# A minibinder for a Streptomyces niveus DUF6303 protein

The target, a DUF6303 family protein from Streptomyces niveus, offers an exposed strand edge beside a sheet face bearing aromatic and aliphatic side chains. An 85-residue minibinder covers this surface, pairing a strand with the edge and laying helices over the face. All structures and changes in binding here are computed, and none is measured.

Target sequence (possibly one domain of the protein): MNQSTAPTEFRAQMTQTRNGRYWEIYVVLDGVPHWPDVQLPASAGIPTVAARTAALRELGYAPKAAHGRWDWIEFNTISDGVDLTALVIVVPLDSPREAAR

Starting binder: QSKKKPPTVRIYEETEKDDATERRLVKELEINSSNLKTVIDYKLGSYFGFNTPEAKRKLIKNLKQIFADHPEIYKEAKKLEKELN

Folding the sequences together gives this model.
């Protein structure tokens, strides 16, 4: 059985929906047509790191770094539009012994 | 109107300090049709892990929408999208 190609870490991304009403967090899975995702309301501004982390846990993932450091990408256009994407490296929640309690 | 700023990508690190969140600019690059593939493959792919076909496809789909008013960048993004399919 070939086991050597399975990834142990993934990229999660957060970007605002086109209508601006939500931030969408998703985990990028190679070869999977539908990625786990969750939406957070945009009405209160950019979700806090704690809210993003909780959303990731709902999807079955945790940030790889203990403090959950995110990086942001900003694309600027000639129409004064900007598109913001935040990303973090995550790992699957693999039955943490403390989480079940 | 001729007051156009060049298309750019900016990369920030986010840190939390006390009750505030700060984003610090790490890198800024101008984007054009001749460097779009390099930006996607080397700067964003290596730096942020946009290195799988599915992640690149998602990024390029967003770039097509963002740069709809930039015909030469849009055309290059469409070309790159076809190369992934």
């Amino acid at each position: 059985m070939n086991q050597s190609t399975a990834p142990t870490e993934f990229r999660a991304q957060m970007t605002q929906t086109r209508n601006g009403r939500y931030w969408e967090i998703y985990v990028v899975l190679d070869g999977v047509p539908h990625w786990p995702d969750v939406q957070l309301p945009a009405s209160a501004g950019i979700p806090t790191v704690a809210a993003r982390t909780a959303a990731l846990r709902e999807l079955g993932y945790a940030p790889k770094a203990a403090h959950g450091r995110w990086d942001w990408i900003e694309f600027n256009t000639i129409s004064d539009g900007v598109d913001l994407t935040a990303l973090v490296i995550v790992v699957p929640l693999d039955s943490p012994r403390e989480a079940a309690r | 109107q001729s007051k156009k700023k060049p298309p750019t990508v900016r990369i920030y690190e986010e840190t939390e300090k006390d009750d505030a969140t700060e984003r610090r600019l790490v890198k800024e690059l101008e984007i054009n049709s001749s460097n779009l593939k390099t930006v996607i493959d080397y700067k964003l792919g290596s730096y942020f892990g946009f290195n799988t076909p599915e992640a690149k496809r998602k990024l390029i789909k967003n770039l097509k929408q963002i740069f709809a008013d930039h015909p030469e960048i849009y055309k290059e993004a469409k070309k790159l999208e076809k190369e992934l399919n």

Each round mutates the incumbent, the best binder so far, and is judged against it.

## Round 1: T to V at position 15, L to M at position 59

Binder T15 grazes target R69, and binder L59 has no steady partner. The pair is predicted to impair binding severely and is dropped. The model cannot place the variant reliably, which such sparse contacts do not explain.

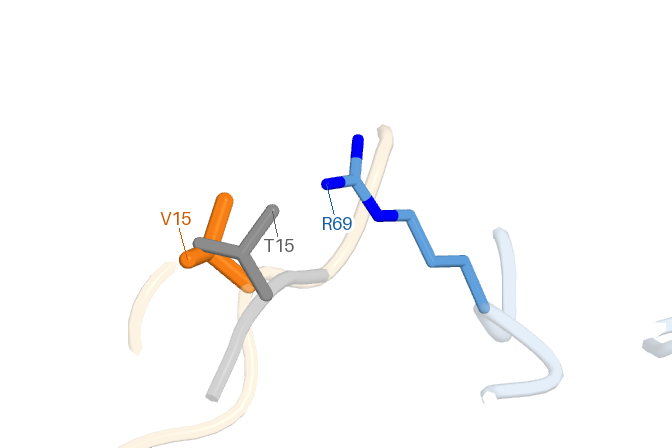
T to V at position 15 near target R69, with the old side chain gray, the new one orange and target residues blue. These views use one predicted model apiece and draw its polar contacts as dashes; the discussion ignores those that don't recur across predictions.

## Round 2: I to M at position 11, D to A at position 69

Binder I11, in the pairing strand, brushes target W72, while binder loop residue D69 hydrogen bonds to target S79. By the model, the variant is less likely to bind, so the incumbent stays. No dependable pose emerges. Alanine cannot make that side-chain bond, though either mutation could be responsible.

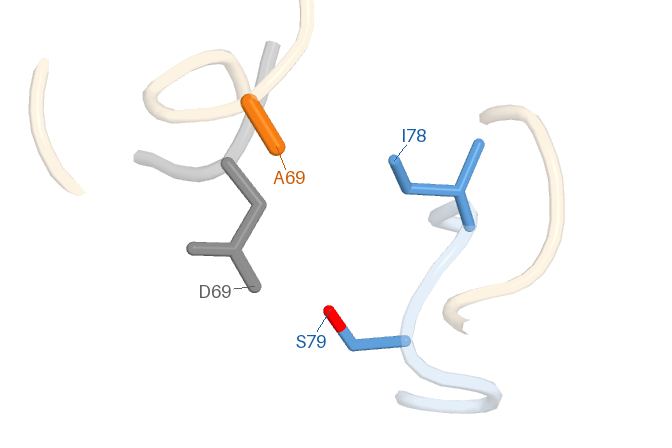
D to A at position 69, superposed near target I78 and S79.

## Round 3: I to A at position 66

Binder I66, in the second helix, rests against target F75, T77 and D83. Shortening it is predicted to impair binding and is rejected. The placement becomes uncertain, probably because alanine is too small to cover this patch.

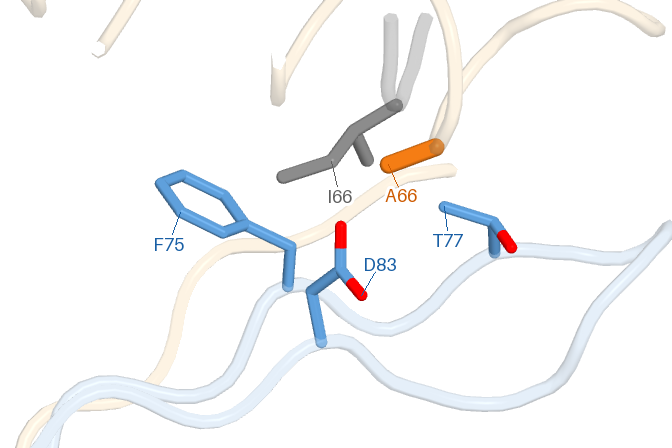
I to A at position 66, with target F75, T77 and D83.

## Round 4: E to L at position 14, F to H at position 48

Binder E14 forms a salt bridge with target R52, pairs with the W70 backbone and hydrogen bonds to W72. Binder F48 lies on target I73 and L87. This variant is much less likely to bind, by the model, and is discarded. It has no convincing pose. Removing a paired charge and making a hydrophobic contact polar could both hurt.

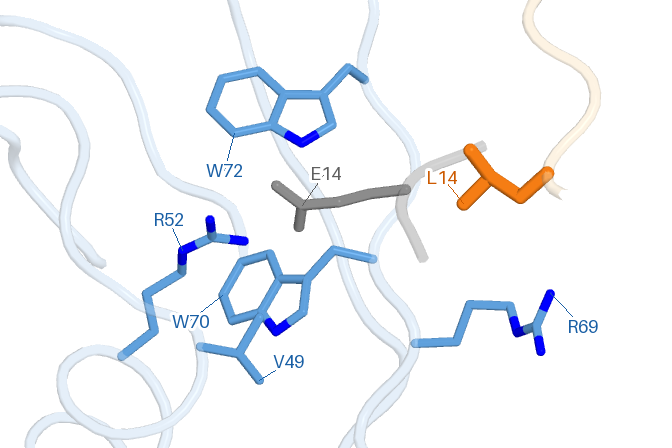
E to L at position 14, superposed near target R52, W70 and W72.

## Round 5: Y to V at position 12, E to I at position 14

Binder Y12 pairs with the backbone of target W72, leans on its ring and hydrogen bonds to E74. Binder E14 holds target R52. The mutations are predicted to impair binding greatly, and neither is kept. The pose is unresolved. Valine and isoleucine suit strands, but this edge seems to need polar side chains too.

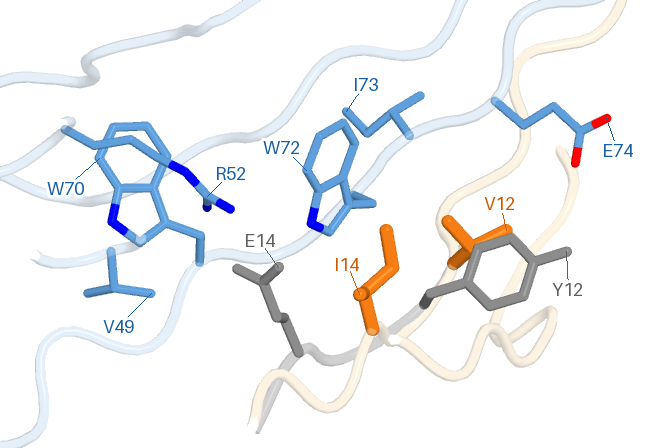
Y to V at position 12 and E to I at position 14, with target R52, W70, W72 and E74.

## Round 6: E to K at position 13, L to I at position 44

Binder E13 sits near the like charge of target D71, and binder L44, in the first helix, contacts target F75. The pair is predicted to improve binding and becomes the incumbent. Binder K13 forms a salt bridge with target D71, while binder I44 only skims target Q13, Y26 and V28. Turning repulsion into attraction is the likeliest reason, though neither mutation is tested alone.

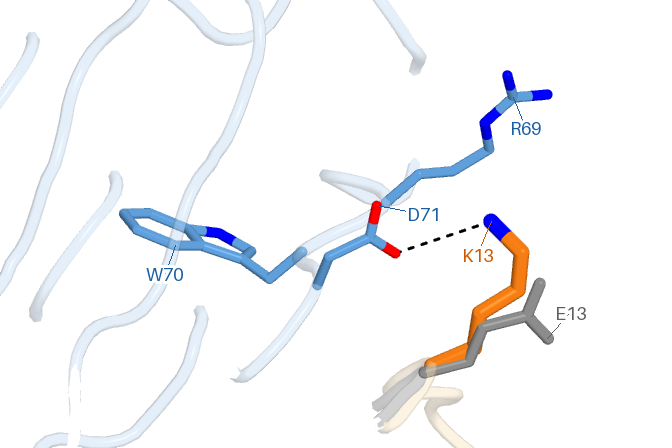
E to K at position 13, with target R69, W70 and D71.

## Round 7: K to I at position 43, F to Y at position 50

Binder K43 hydrogen bonds to target Q13, T15 and T85, touches F75 and forms a salt bridge with D83. Binder F50 grazes target D30. Predicted binding is essentially unchanged, and the incumbent remains. In a shifted pose, binder I43 meets target I73 and F75, and binder Y50 brushes target P7 and E9. Hydrophobic packing may offset the lost polar bonds.

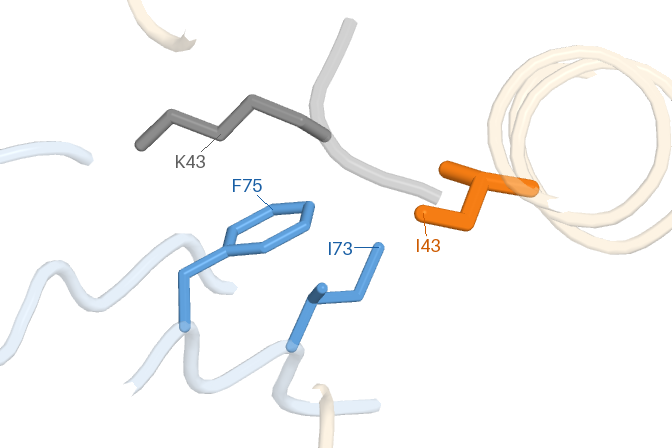
K to I at position 43, superposed near target I73 and F75.

## Round 8: K to R at position 58

Binder K58, in the second helix, rests on target W35. With arginine, the design is more likely to bind, by the model, and takes over as incumbent. Binder R58 keeps that contact, adds target Y26 and forms salt bridges with target E24 and D37. Its flat, charged guanidinium group probably suits a site where aromatic rings adjoin acids.

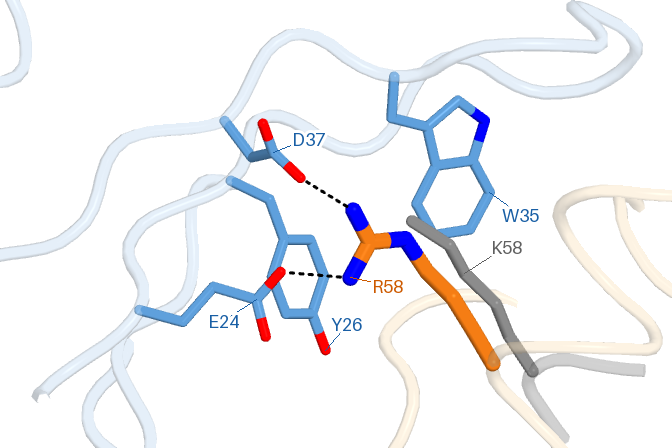
K to R at position 58, with target E24, Y26, W35 and D37.

## Round 9: K to R at position 43, T to I at position 52

Binder K43 has its polar network around target T15 and D83, and binder loop residue T52 touches target G31. The model finds the variant far less likely to bind, so it is set aside. Binder R43 keeps the salt bridge but loses the hydrogen bonds, and binder I52 meets target P33 and W35. The pose moves, separating binder R58 from target E24, which may contribute.

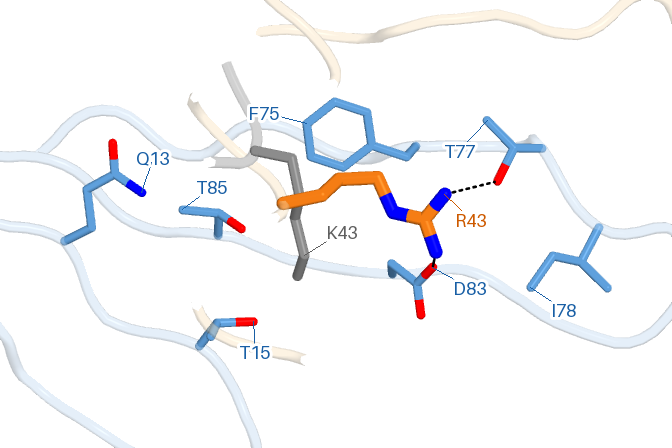
K to R at position 43, with target Q13, T15, D83 and T85.

## Round 10: T to I at position 8, F to V at position 48

Binder T8 pairs with the backbone of target N76, and binder F48 now only skims target D30. Together the mutations are predicted to impair binding sharply and are dropped. Both contacts persist, leaving the result unexplained.

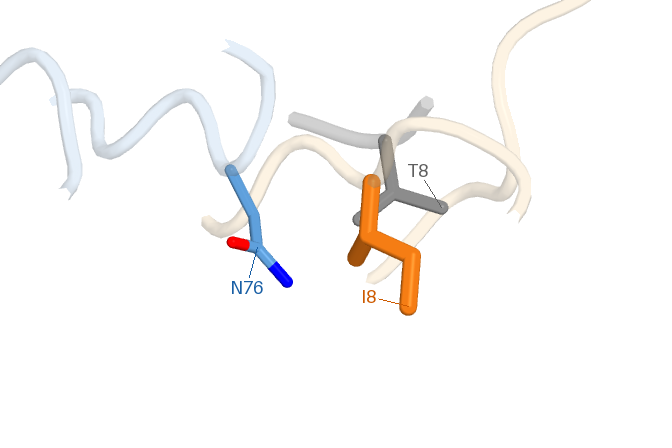
T to I at position 8, beside target N76.

## Round 11: D to L at position 41, I to K at position 66

Binder D41 forms a salt bridge with target R11, and binder I66 covers target F75 and D83. Binding is much less likely, by the model, and the incumbent stands. The binder shifts, and its L41 has no lasting partner. Its K66 gains a salt bridge with target D83 but leaves F75. As with alanine, lost hydrophobic cover may matter.

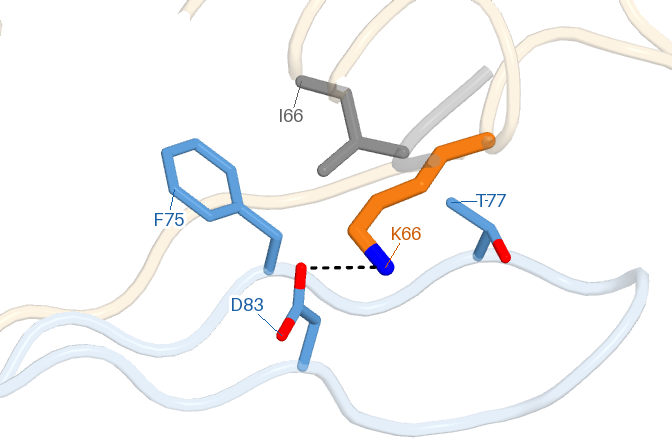
I to K at position 66, superposed near target F75, T77 and D83.

## Round 12: R to F at position 23, F to Y at position 48

Binder R23, in the second strand, lies on target W72 near the like-charged R52. Binder F48 grazes target D30. The pair is predicted to impair binding heavily and is rejected. With no reliable pose, the cause is unclear, but removing a repulsion evidently guarantees nothing.

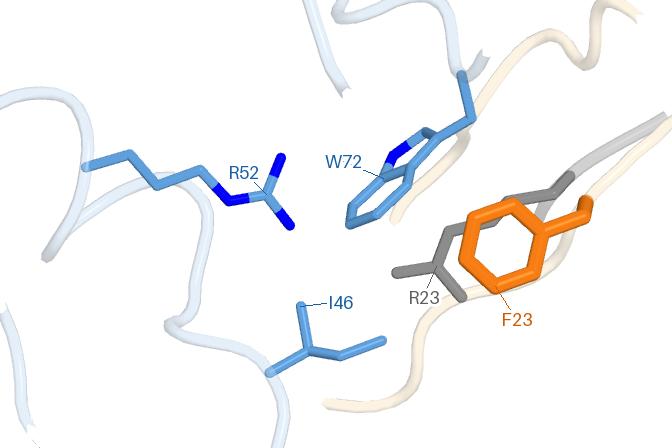
R to F at position 23, with target I46, R52 and W72.

## Round 13: F to Y at position 48, N to S at position 62

Binder F48 brushes target D30, and binder N62 has no steady partner. By the model, this variant is far less likely to bind, and it is discarded. Neither new residue holds the target, and a shift breaks bonds to target R11, Q13 and T15. Every replacement of binder F48 has accompanied a large predicted loss, hinting at a structural role, though none comes alone.

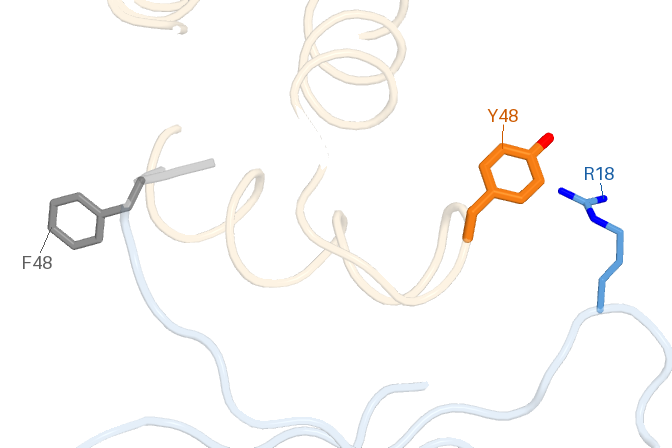
F to Y at position 48, superposed near target R18.

## Round 14: E to M at position 54

Binder E54, in the second helix, lies against target H34 and W35. Methionine is predicted to impair binding greatly and is not kept. It finds no steady partner, and binder R58 loses target W35. The glutamate may help position that arginine, which is one helical turn away.

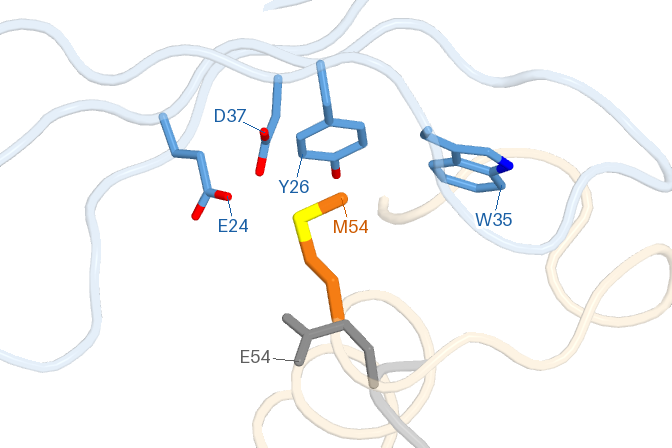
E to M at position 54, with target E24, Y26, W35 and D37.

## Round 15: D to P at position 19

Binder D19 sits in a loop without lasting target contact. The proline variant is much less likely to bind, by the model, and is dropped. Its placement is uncertain. Contacts offer no explanation, but proline may distort the turn following the pairing strand.

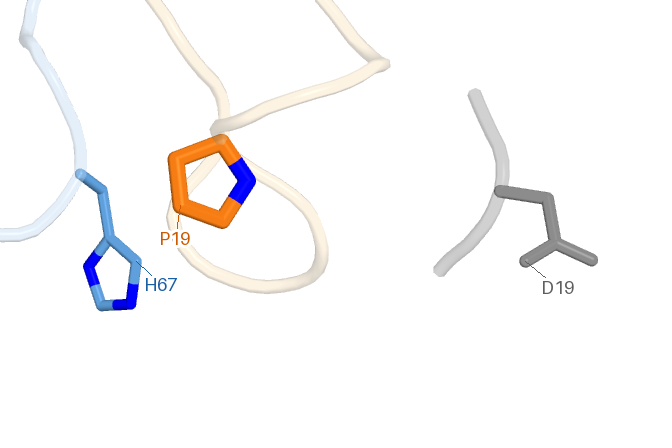
D to P at position 19, superposed near target H67.

## Round 16: K to R at position 13, N to L at position 62

Binder K13 pairs with target D71, while binder N62 is unengaged. These mutations are predicted to impair binding severely, so the incumbent stays. Binder R13 keeps the salt bridge but crowds positive target R69, and binder L62 finds no partner. That repulsion, or the shifted pose that loses bonds to target R11, Q13 and T15, could be responsible.

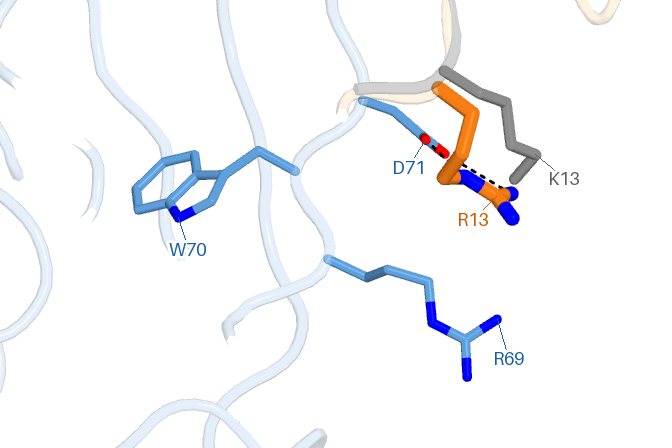
K to R at position 13, with target R69, W70 and D71.

## Round 17: N to R at position 62, Q to R at position 65

Binder N62 has no steady contact, and binder Q65 hydrogen bonds to target D83. The pair is predicted to improve binding and becomes the incumbent. In a shifted pose, binder R62 reaches target T15, forms a salt bridge with D83 and hydrogen bonds to T85. Binder R65 rests against target R18. Length and charge at position 62 plausibly supply what serine and leucine could not, though the credit cannot be divided.

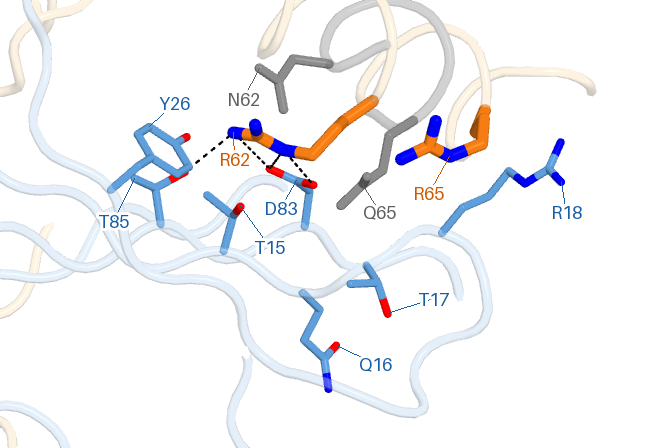
N to R at position 62 and Q to R at position 65, with target T15, R18, D83 and T85.

## The final design

The best design carries the mutations of rounds 6, 8 and 17. By the model, it is far more likely to bind than the start, and its interface is confidently placed.

Final binder: QSKKKPPTVRIYKETEKDDATERRLVKELEINSSNLKTVIDYKIGSYFGFNTPEAKRRLIKRLKRIFADHPEIYKEAKKLEKELN

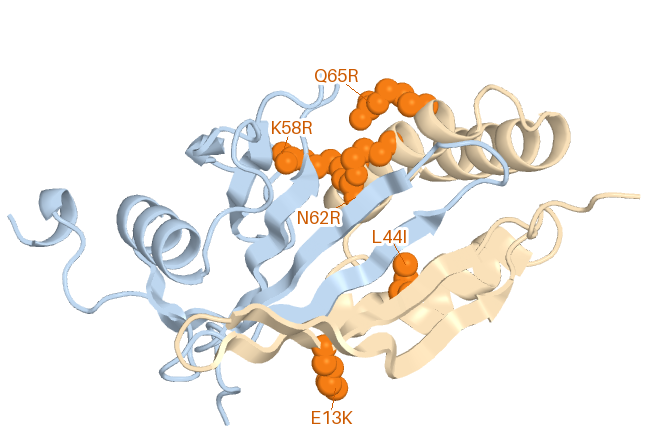
The final complex, with the target pale blue, the binder pale orange and side chains differing from the start as orange spheres.

## What this target wants

The predictions favor a strand whose positions 8, 10, 12 and 14 pair with the backbone of target N76, E74, W72 and W70. Its side chains should complement the edge: binder R10 and Y12 for target E74, binder K13 for target D71, and binder E14 for target R52.

On the sheet face, they favor substantial hydrophobic residues, with binder I44, L59, L63 and I66 around target F75, and binder F48 on target I73 and L87. In the second helix, they favor binder E54 and R58 at target W35, and binder R62 reaching target D83. The salt bridges of binder R58 do not persist in the final pose, so they are less certain than its aromatic contact.

The predictions argue against alanine at binder position 66, methionine at 54 and proline at 19. On weaker evidence from paired mutations, they also discourage replacing binder F48, making position 14 hydrophobic, or putting lysine at 66 or arginine at 13.